# Reviewing a minibinder against Hemiselmis elongation factor Ts

The target is mitochondrial elongation factor Ts from Hemiselmis, possibly a single domain of the protein. The binder is a 66-residue minibinder.

Target sequence: MHTGMGEGLGKVGVLVGLESETKDTDGLAQLGYSLAMHVAAAKPLYCNVADIPQEDEDREKNVFVQQAQESGKSKEIAEKMTAGRIKKWHEDVVLHEQVYLIGGDGKAKVAKVLEEASASLGSKVTLTGFARIKCGETNDEPKKED

Starting binder: MFEVEKEEEEIENDDGKTVYIVVYRFRSKNDSDRWVLLPSIYDDDVEKEMKKEEKKFVKKILKRKR

Computed backbone of the complex, before any changes:
Amino acid sequence: MHTGMGEGLGKVGVLVGLESETKDTDGLAQLGYSLAMHVAAAKPLYCNVADIPQEDEDREKNVFVQQAQESGKSKEIAEKMTAGRIKKWHEDVVLHEQVYLIGGDGKAKVAKVLEEASASLGSKVTLTGFARIKCGETNDEPKKED
Amino acid sequence: MFEVEKEEEEIENDDGKTVYIVVYRFRSKNDSDRWVLLPSIYDDDVEKEMKKEEKKFVKKILKRKR
């Protein structure tokens, strides 16, 4: 029934938190397993855009602004470039903004998948958090810097 | 307050490692049909760290809803 659930995990551990009032708890659990597999593959850093610390977002924005300034682009073009890069960055690192990798149409974001699952399960489903741990990345030693 | 049920299953992946599939099901005692699930998937190499993460989420859930 749950064949292939462990495939592709390697040295990675994943959990997701789901909350719902649905009576279809088996369906909710299946969604949870699929979302966990997505997290393992897509490696999100944040659950929602709102969870991004302002300092992290400012740091990324400053990098993009500096790159645009060094390219000699007009202010209007540089602003559009920066806005586009921020959107792509959100789609890369924010779980709800990522394209869902498991059993979907390859286009729907995780947020959309949750909306569809809420309808299918008869109650709102909220993805409240996740954790992703990879062996060797959680070493007790300080992070190595160049 | 929540009632907590844990289901754990072990499978062996293609590399011969044990993979744990764990679901915590939390049912609110004040809200008869509310479920909070914490599905997790991990192997032996990260088991200790994943159990720590599971405990952190369980604490948050038990502390959160009334």

The site centers on the target strand from Val12 to Ser20, flanked by a helix bearing Leu28, Ala29, Gly32 and Tyr33 and by another strand bearing Gly129 to Ile133. The binder's third strand pairs with the first of these strands through backbone hydrogen bonds, while its helix lies across the sheet.

All structures and binding outcomes here are computed rather than measured. Each variant is made from, and compared with, the best design so far, called the incumbent.

## W35Q and L37I

In the binder's pairing strand, Trp35 packs against target Thr25, and Leu37 against Leu28 and Ala29. Predicted affinity with both substitutions shows a large improvement over the starting design, and this variant becomes the incumbent.

Both positions keep their backbone bonds, to target Ser20 and Leu18 respectively. Gln35 trades the Thr25 contact for a hydrogen bond to the Thr22 backbone, and Ile37 adds packing on Leu18. Elsewhere, binder Arg34 loses its salt bridge to target Glu21. The new hydrogen bond and the strand-favoring, beta-branched isoleucine could each help, but their effects are not separated.

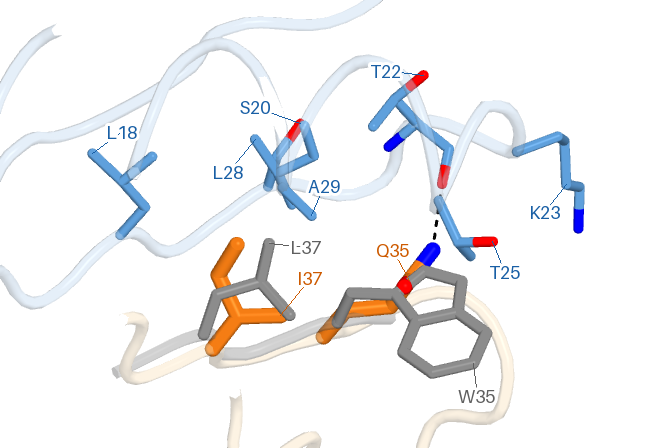
W35Q and L37I near target Leu18, Thr22, Thr25 and Leu28, with old side chains gray, new ones orange and target residues blue. Here and below, any dashes link polar atoms that lie close in one sampled model; the text counts only contacts that most of the models share.

## P39M

Binder Pro39, in the same strand, touches target Val16, Gly32 and Tyr33. Modelled binding improves after P39M, which is carried forward.

Met39 retains the backbone bond to Val16 and packs on Ala29, Gly32 and Tyr33. Its long, flexible side chain probably fits the space beside the helix's small residues, and replacing proline also restores a backbone NH suited to strand pairing.

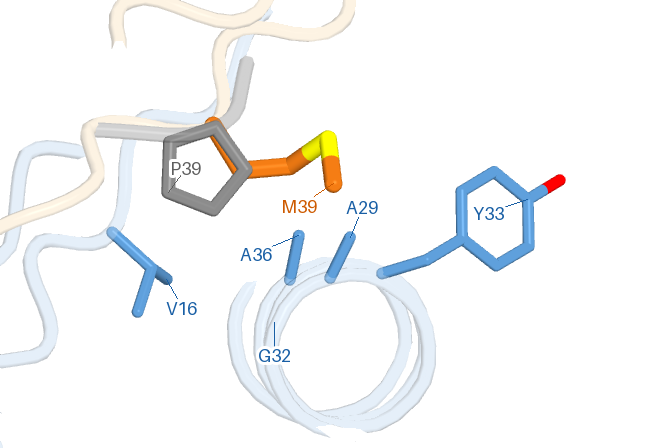
P39M beside target Val16, Ala29, Gly32 and Tyr33.

## D43G

Binder Asp43, in the loop after the strand, only grazes target Gly10 and Lys11. The D43G variant is predicted to bind about as well as the incumbent, which stays.

Gly43 forms backbone hydrogen bonds with target Leu9 and Val12. The added flexibility of glycine may offset their benefit.

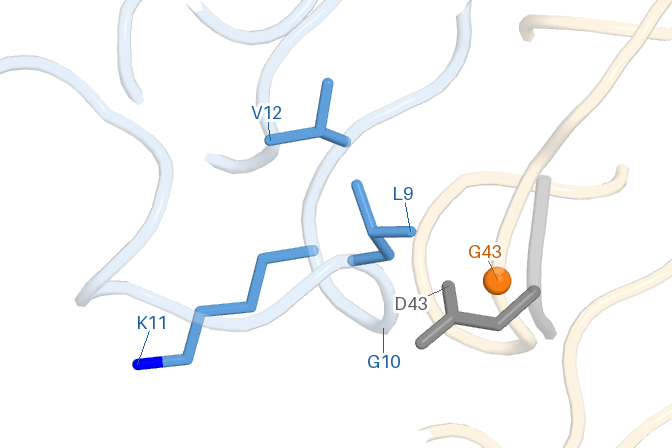
D43G beside target Leu9, Gly10, Lys11 and Val12.

## I37A

Binder Ile37 packs against target Leu18 and Leu28. With I37A, binding is expected to fall sharply, and the substitution is dropped.

Ala37 keeps the backbone bond and the Leu28 contact but no longer packs on Leu18, and binder Gln35 loses its contact with Leu28. A methyl group is probably too small for this hydrophobic space, and strand pairing alone does not appear to compensate.

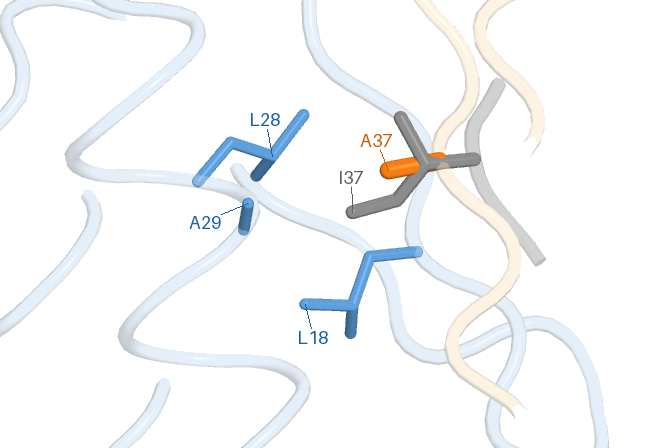
I37A among target Leu18, Leu28 and Ala29.

## S40I and E49A

Ser40 in the binder's strand touches target Leu15, while Glu49 in its helix touches Ile133. The model estimates that the pair leaves binding essentially unchanged, so neither is kept.

Ile40 and Ala49 meet the same partners as before. Elsewhere, the binder gains contacts with target Tyr33 and Thr25 and loses some with Glu21, Leu28 and Leu15. These shifts may cancel, as may the two substitutions.

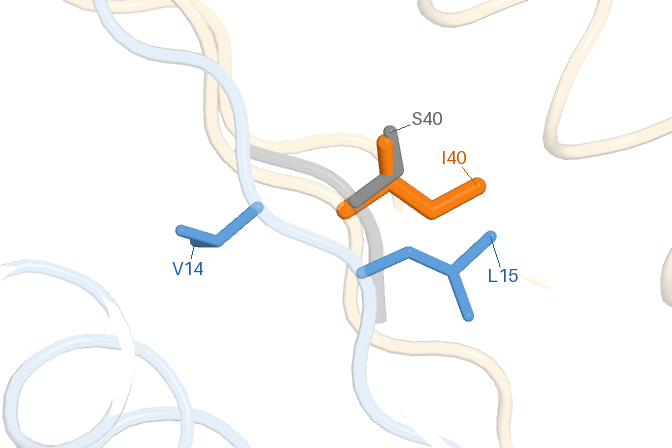
S40I beside target Val14 and Leu15.

## E49Y and F57W

Along the binder's helix, Glu49 touches target Ile133, and Phe57 rests on Leu15, Gly129, Phe130 and Ala131. In this model, the two substitutions leave the binder far worse at binding, and both are discarded.

The variant cannot be placed reliably on the target, so its contacts are unknown. Either larger aromatic side chain might crowd the space between helix and sheet.

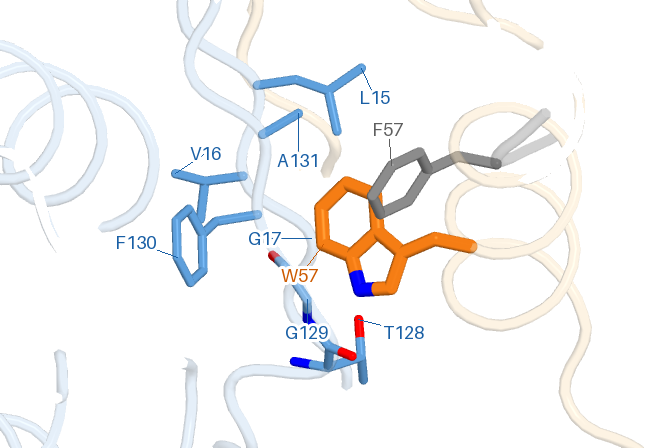
F57W, with the variant laid onto the earlier design's pose, near target Leu15, Gly129, Phe130 and Ala131.

## E53I

Binder Glu53, in the helix, lies against target Ala131 and Ile133. Predicted affinity improves with E53I, and the variant becomes the incumbent.

Ile53 touches the same two residues, so the likely gain is chemical: a hydrocarbon replaces a carboxylate that is costly to shield from water on a nonpolar patch. Binder Ile41 also gains packing on target Ala36, and binder Val46 on Ile133, while binder Glu54 loses contact with Leu15.

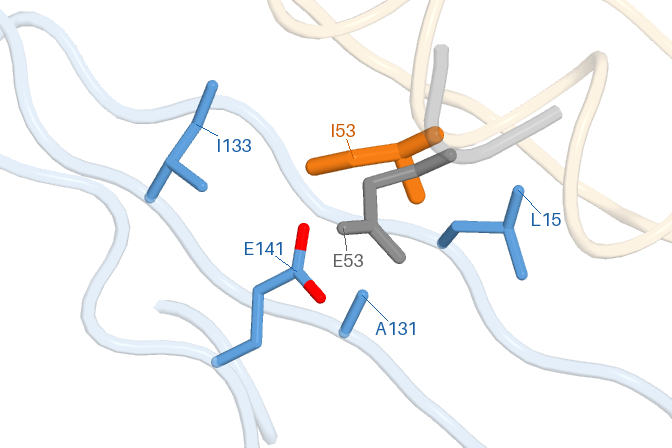
E53I beside target Leu15, Ala131 and Ile133.

## D33N and R34D

In the loop before the pairing strand, binder Asp33 touches target Glu21 and forms a salt bridge with Lys23. Binder Arg34 forms another with Glu19. Modelled binding is reduced after the two substitutions, and the incumbent stays.

Asn33 still touches Glu21, but both bridges disappear and Asp34 puts negative charge near Glu19. Binder Lys65 picks up a bridge to Glu19, apparently without making up the loss.

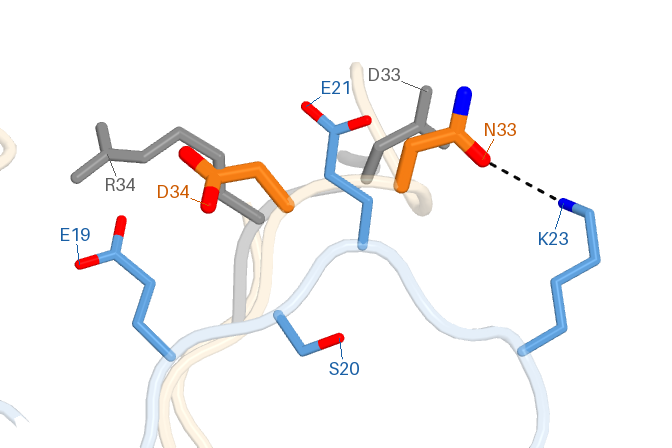
D33N and R34D near target Glu19, Glu21 and Lys23.

## S40A

Binder Ser40 touches target Leu15. The S40A variant is predicted to be equivalent to the incumbent and is not kept.

Ala40 preserves that contact, suggesting that the serine hydroxyl contributes little.

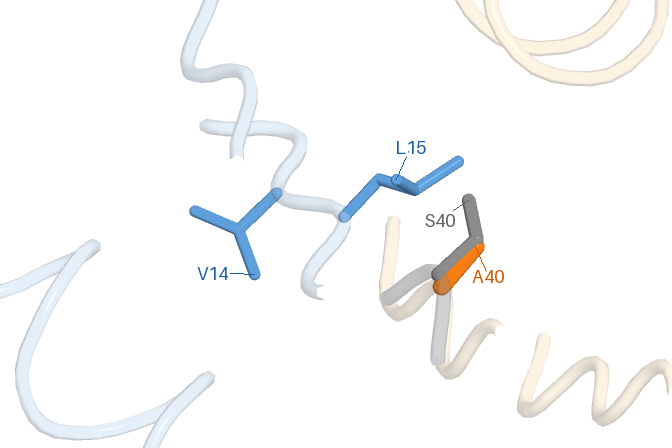
S40A beside target Val14 and Leu15.

## S40A and V46L

Here S40A, facing target Leu15, accompanies a substitution at binder Val46, a loop residue that packs on target Ile133 and Cys135. Binding is expected to stay level, leaving the incumbent in place.

Ala40 still touches Leu15. Leu46 additionally reaches target Lys11 and Val12, while binder Asp45 loses its Lys11 contact. The larger side chain may mostly redistribute packing.

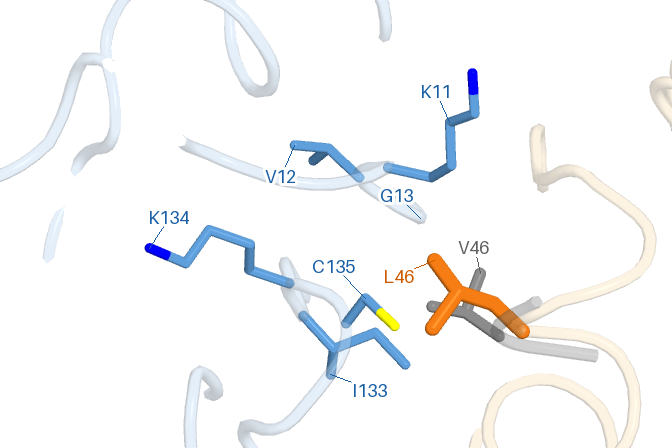
V46L among target Lys11, Val12, Ile133 and Cys135.

## D43S

Binder Asp43 makes only glancing contact with target Lys11. The model estimates no real change in binding from D43S, which is set aside.

Ser43 packs on target Gly10, hydrogen-bonds to its backbone and pairs with the Val12 backbone. Bonds at this edge may do little more than replace bonds to water.

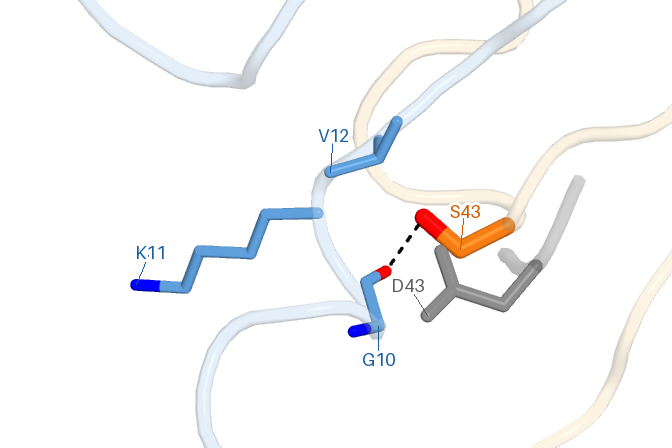
D43S beside target Gly10, Lys11 and Val12.

## K17N and D43P

Lys17, in the binder's second strand, has no persistent target contact, and Asp43 just brushes target Lys11. In this model, the variant binds no better or worse, and neither substitution is adopted.

Asn17 likewise makes no lasting contact, while Pro43 packs on target Lys11 and Val12. Both positions seem peripheral.

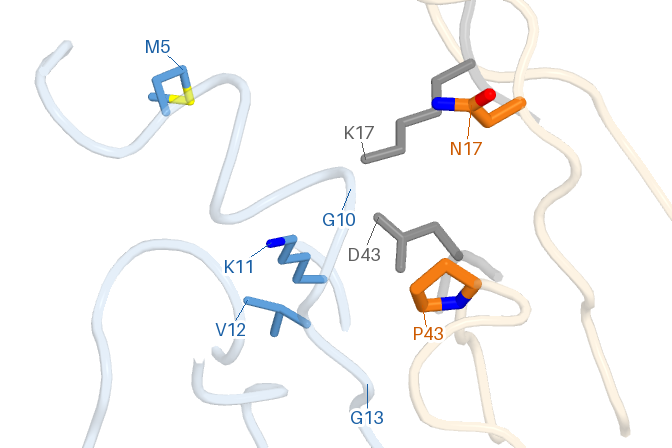
D43P and K17N, with target Gly10, Lys11 and Val12 shown.

## D43P

This variant replaces only binder Asp43, with its faint contact to target Lys11. Predicted affinity shows no departure from the incumbent, which stays.

Pro43 packs on target Leu9, Lys11 and Val12, while binder Ile21 loses contact with Tyr33. Flexible glycine, polar serine and rigid proline all fare alike, suggesting that position 43 matters little.

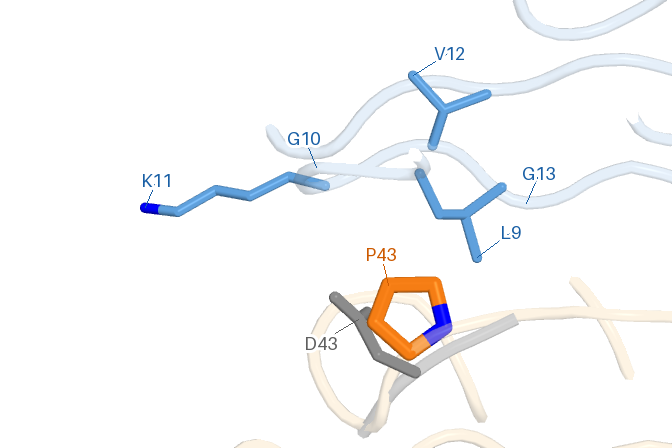
D43P beside target Leu9, Lys11 and Val12.

## R34D

Binder Arg34, salt-bridged to target Glu19, is now replaced on its own. Modelled binding declines after R34D, so arginine is retained.

Asp34 again sits near Glu19, and binder Lys65 again forms a bridge to that residue. The reversal is enough to produce a predicted loss without D33N, probably because attraction becomes repulsion.

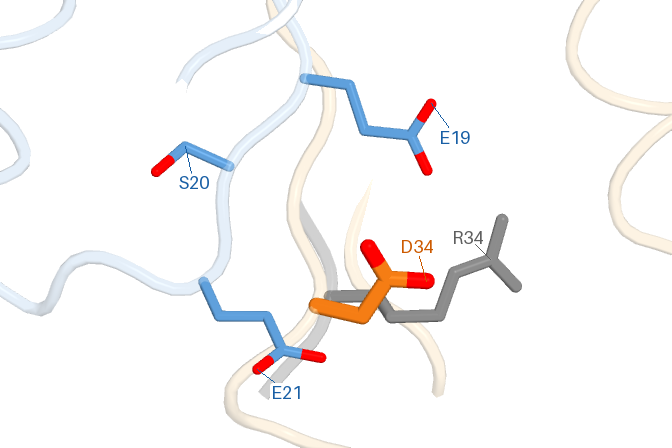
R34D near target Glu19, Ser20 and Glu21.

## M50Q

Binder Met50, in the helix, packs on target Gly13, Val14 and Ile133. The M50Q variant is predicted to match the incumbent and is not carried forward.

Gln50 keeps the Gly13 contact and hydrogen-bonds to the Val14 backbone, while binder Glu54 regains contact with Leu15. These gains may balance the lost packing on Ile133.

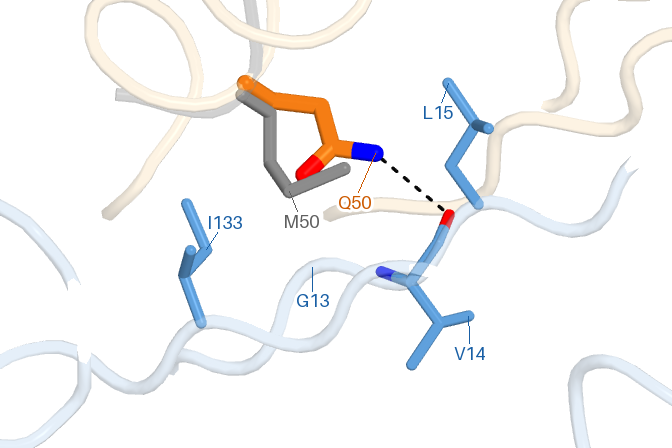
M50Q among target Gly13, Val14, Leu15 and Ile133.

## F57I and R64Y

Binder Phe57 covers target Leu15 and Gly129 to Ala131, and binder Arg64 forms a salt bridge with Glu19. With both replaced, binding is expected to drop steeply, and the incumbent stays.

Ile57 reaches only Leu15, and Tyr64 finds no stable partner. Losing a flat ring over the sheet and losing a charge pair are both plausible causes, but their shares are unknown.

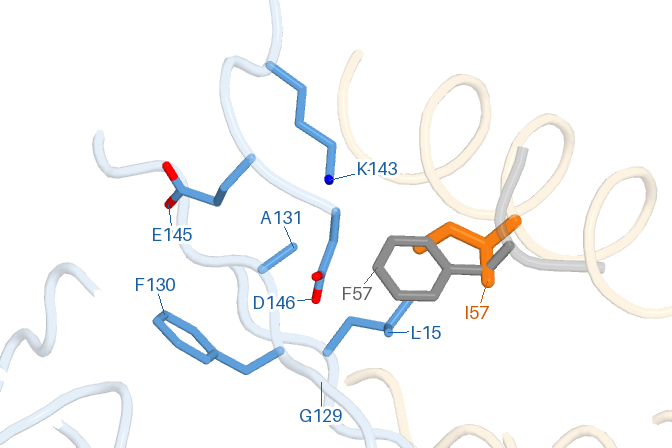
F57I beside target Leu15, Gly129, Phe130 and Ala131.

## R34P and L38N

Binder Arg34 pairs with target Glu19, while Leu38 in the binder's strand lightly skims target Leu15 to Gly17. The model estimates that the two substitutions diminish binding, and both are dropped.

Pro34 packs on target Glu19, Ser20 and Glu21 but cannot form a salt bridge, and binder Asp33 loses its bridge to Lys23. Asn38 remains only marginally in contact. Lost charge pairing would fit the R34D result, though L38N may contribute.

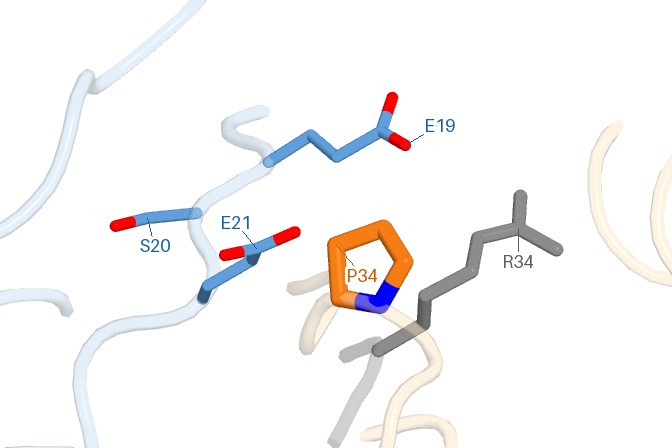
R34P beside target Glu19, Ser20 and Glu21.

## D43P and V46L

Binder Asp43 grazes target Lys11, and binder Val46 packs on Ile133 and Cys135. In this model, replacing both leaves binding about the same, and the incumbent stays.

Pro43 touches target Gly10 and Lys11, and Leu46 adds Val12, while binder Asp45 loses Lys11. Extra contact around this loop again brings no apparent benefit.

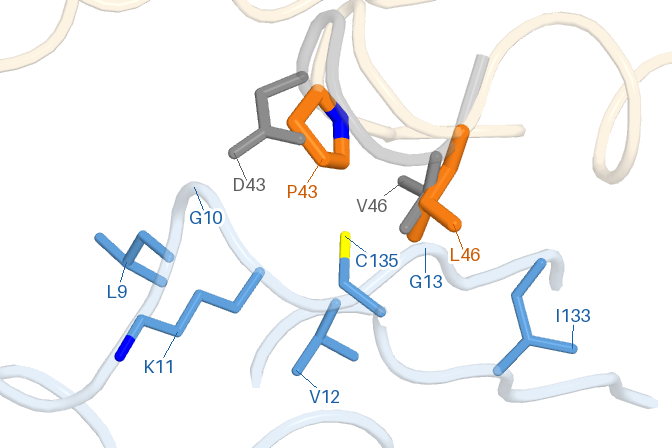
D43P and V46L near target Gly10, Lys11, Val12, Ile133 and Cys135.

## What this target wants from a binder

The best design carries W35Q, L37I, P39M and E53I. It is predicted to bind far better than the starting design, with a confidently modelled interface.

Final binder: MFEVEKEEEEIENDDGKTVYIVVYRFRSKNDSDRQVILMSIYDDDVEKEMKKIEKKFVKKILKRKR

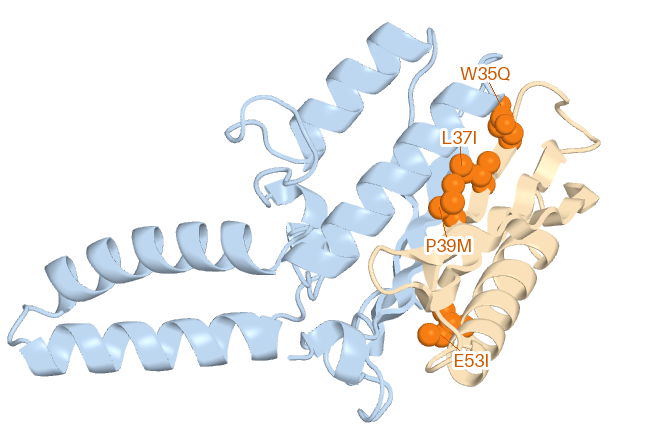
The final complex, with the target pale blue, the binder pale orange and side chains that differ from the start shown as orange spheres.

The predictions favor a strand whose positions 35, 37, 39 and 41 pair with the backbone of target Ser20, Leu18, Val16 and Val14. Position 37 needs a substantial hydrophobic side chain against target Leu18 and Leu28, and methionine suits position 39 better than proline. Binder Gln35 reaches the target's Thr22 backbone and binder Ile41 packs on Tyr33 and Ala36, though neither is tested alone.

On the binder's helix, the predictions favor isoleucine over glutamate at 53, against target Ala131 and Ile133. They also support keeping Arg34 near target Glu19. Binder Phe57 and Arg64 are worth retaining, with the caveat that they are only replaced in paired substitutions.

The changes to avoid are shrinking position 37 to alanine, placing an acid at 34, and the pairs E49Y with F57W, F57I with R64Y, and R34P with L38N. Binder positions 40, 43, 46 and 50 tolerate the substitutions tried, but their new contacts bring no predicted gain.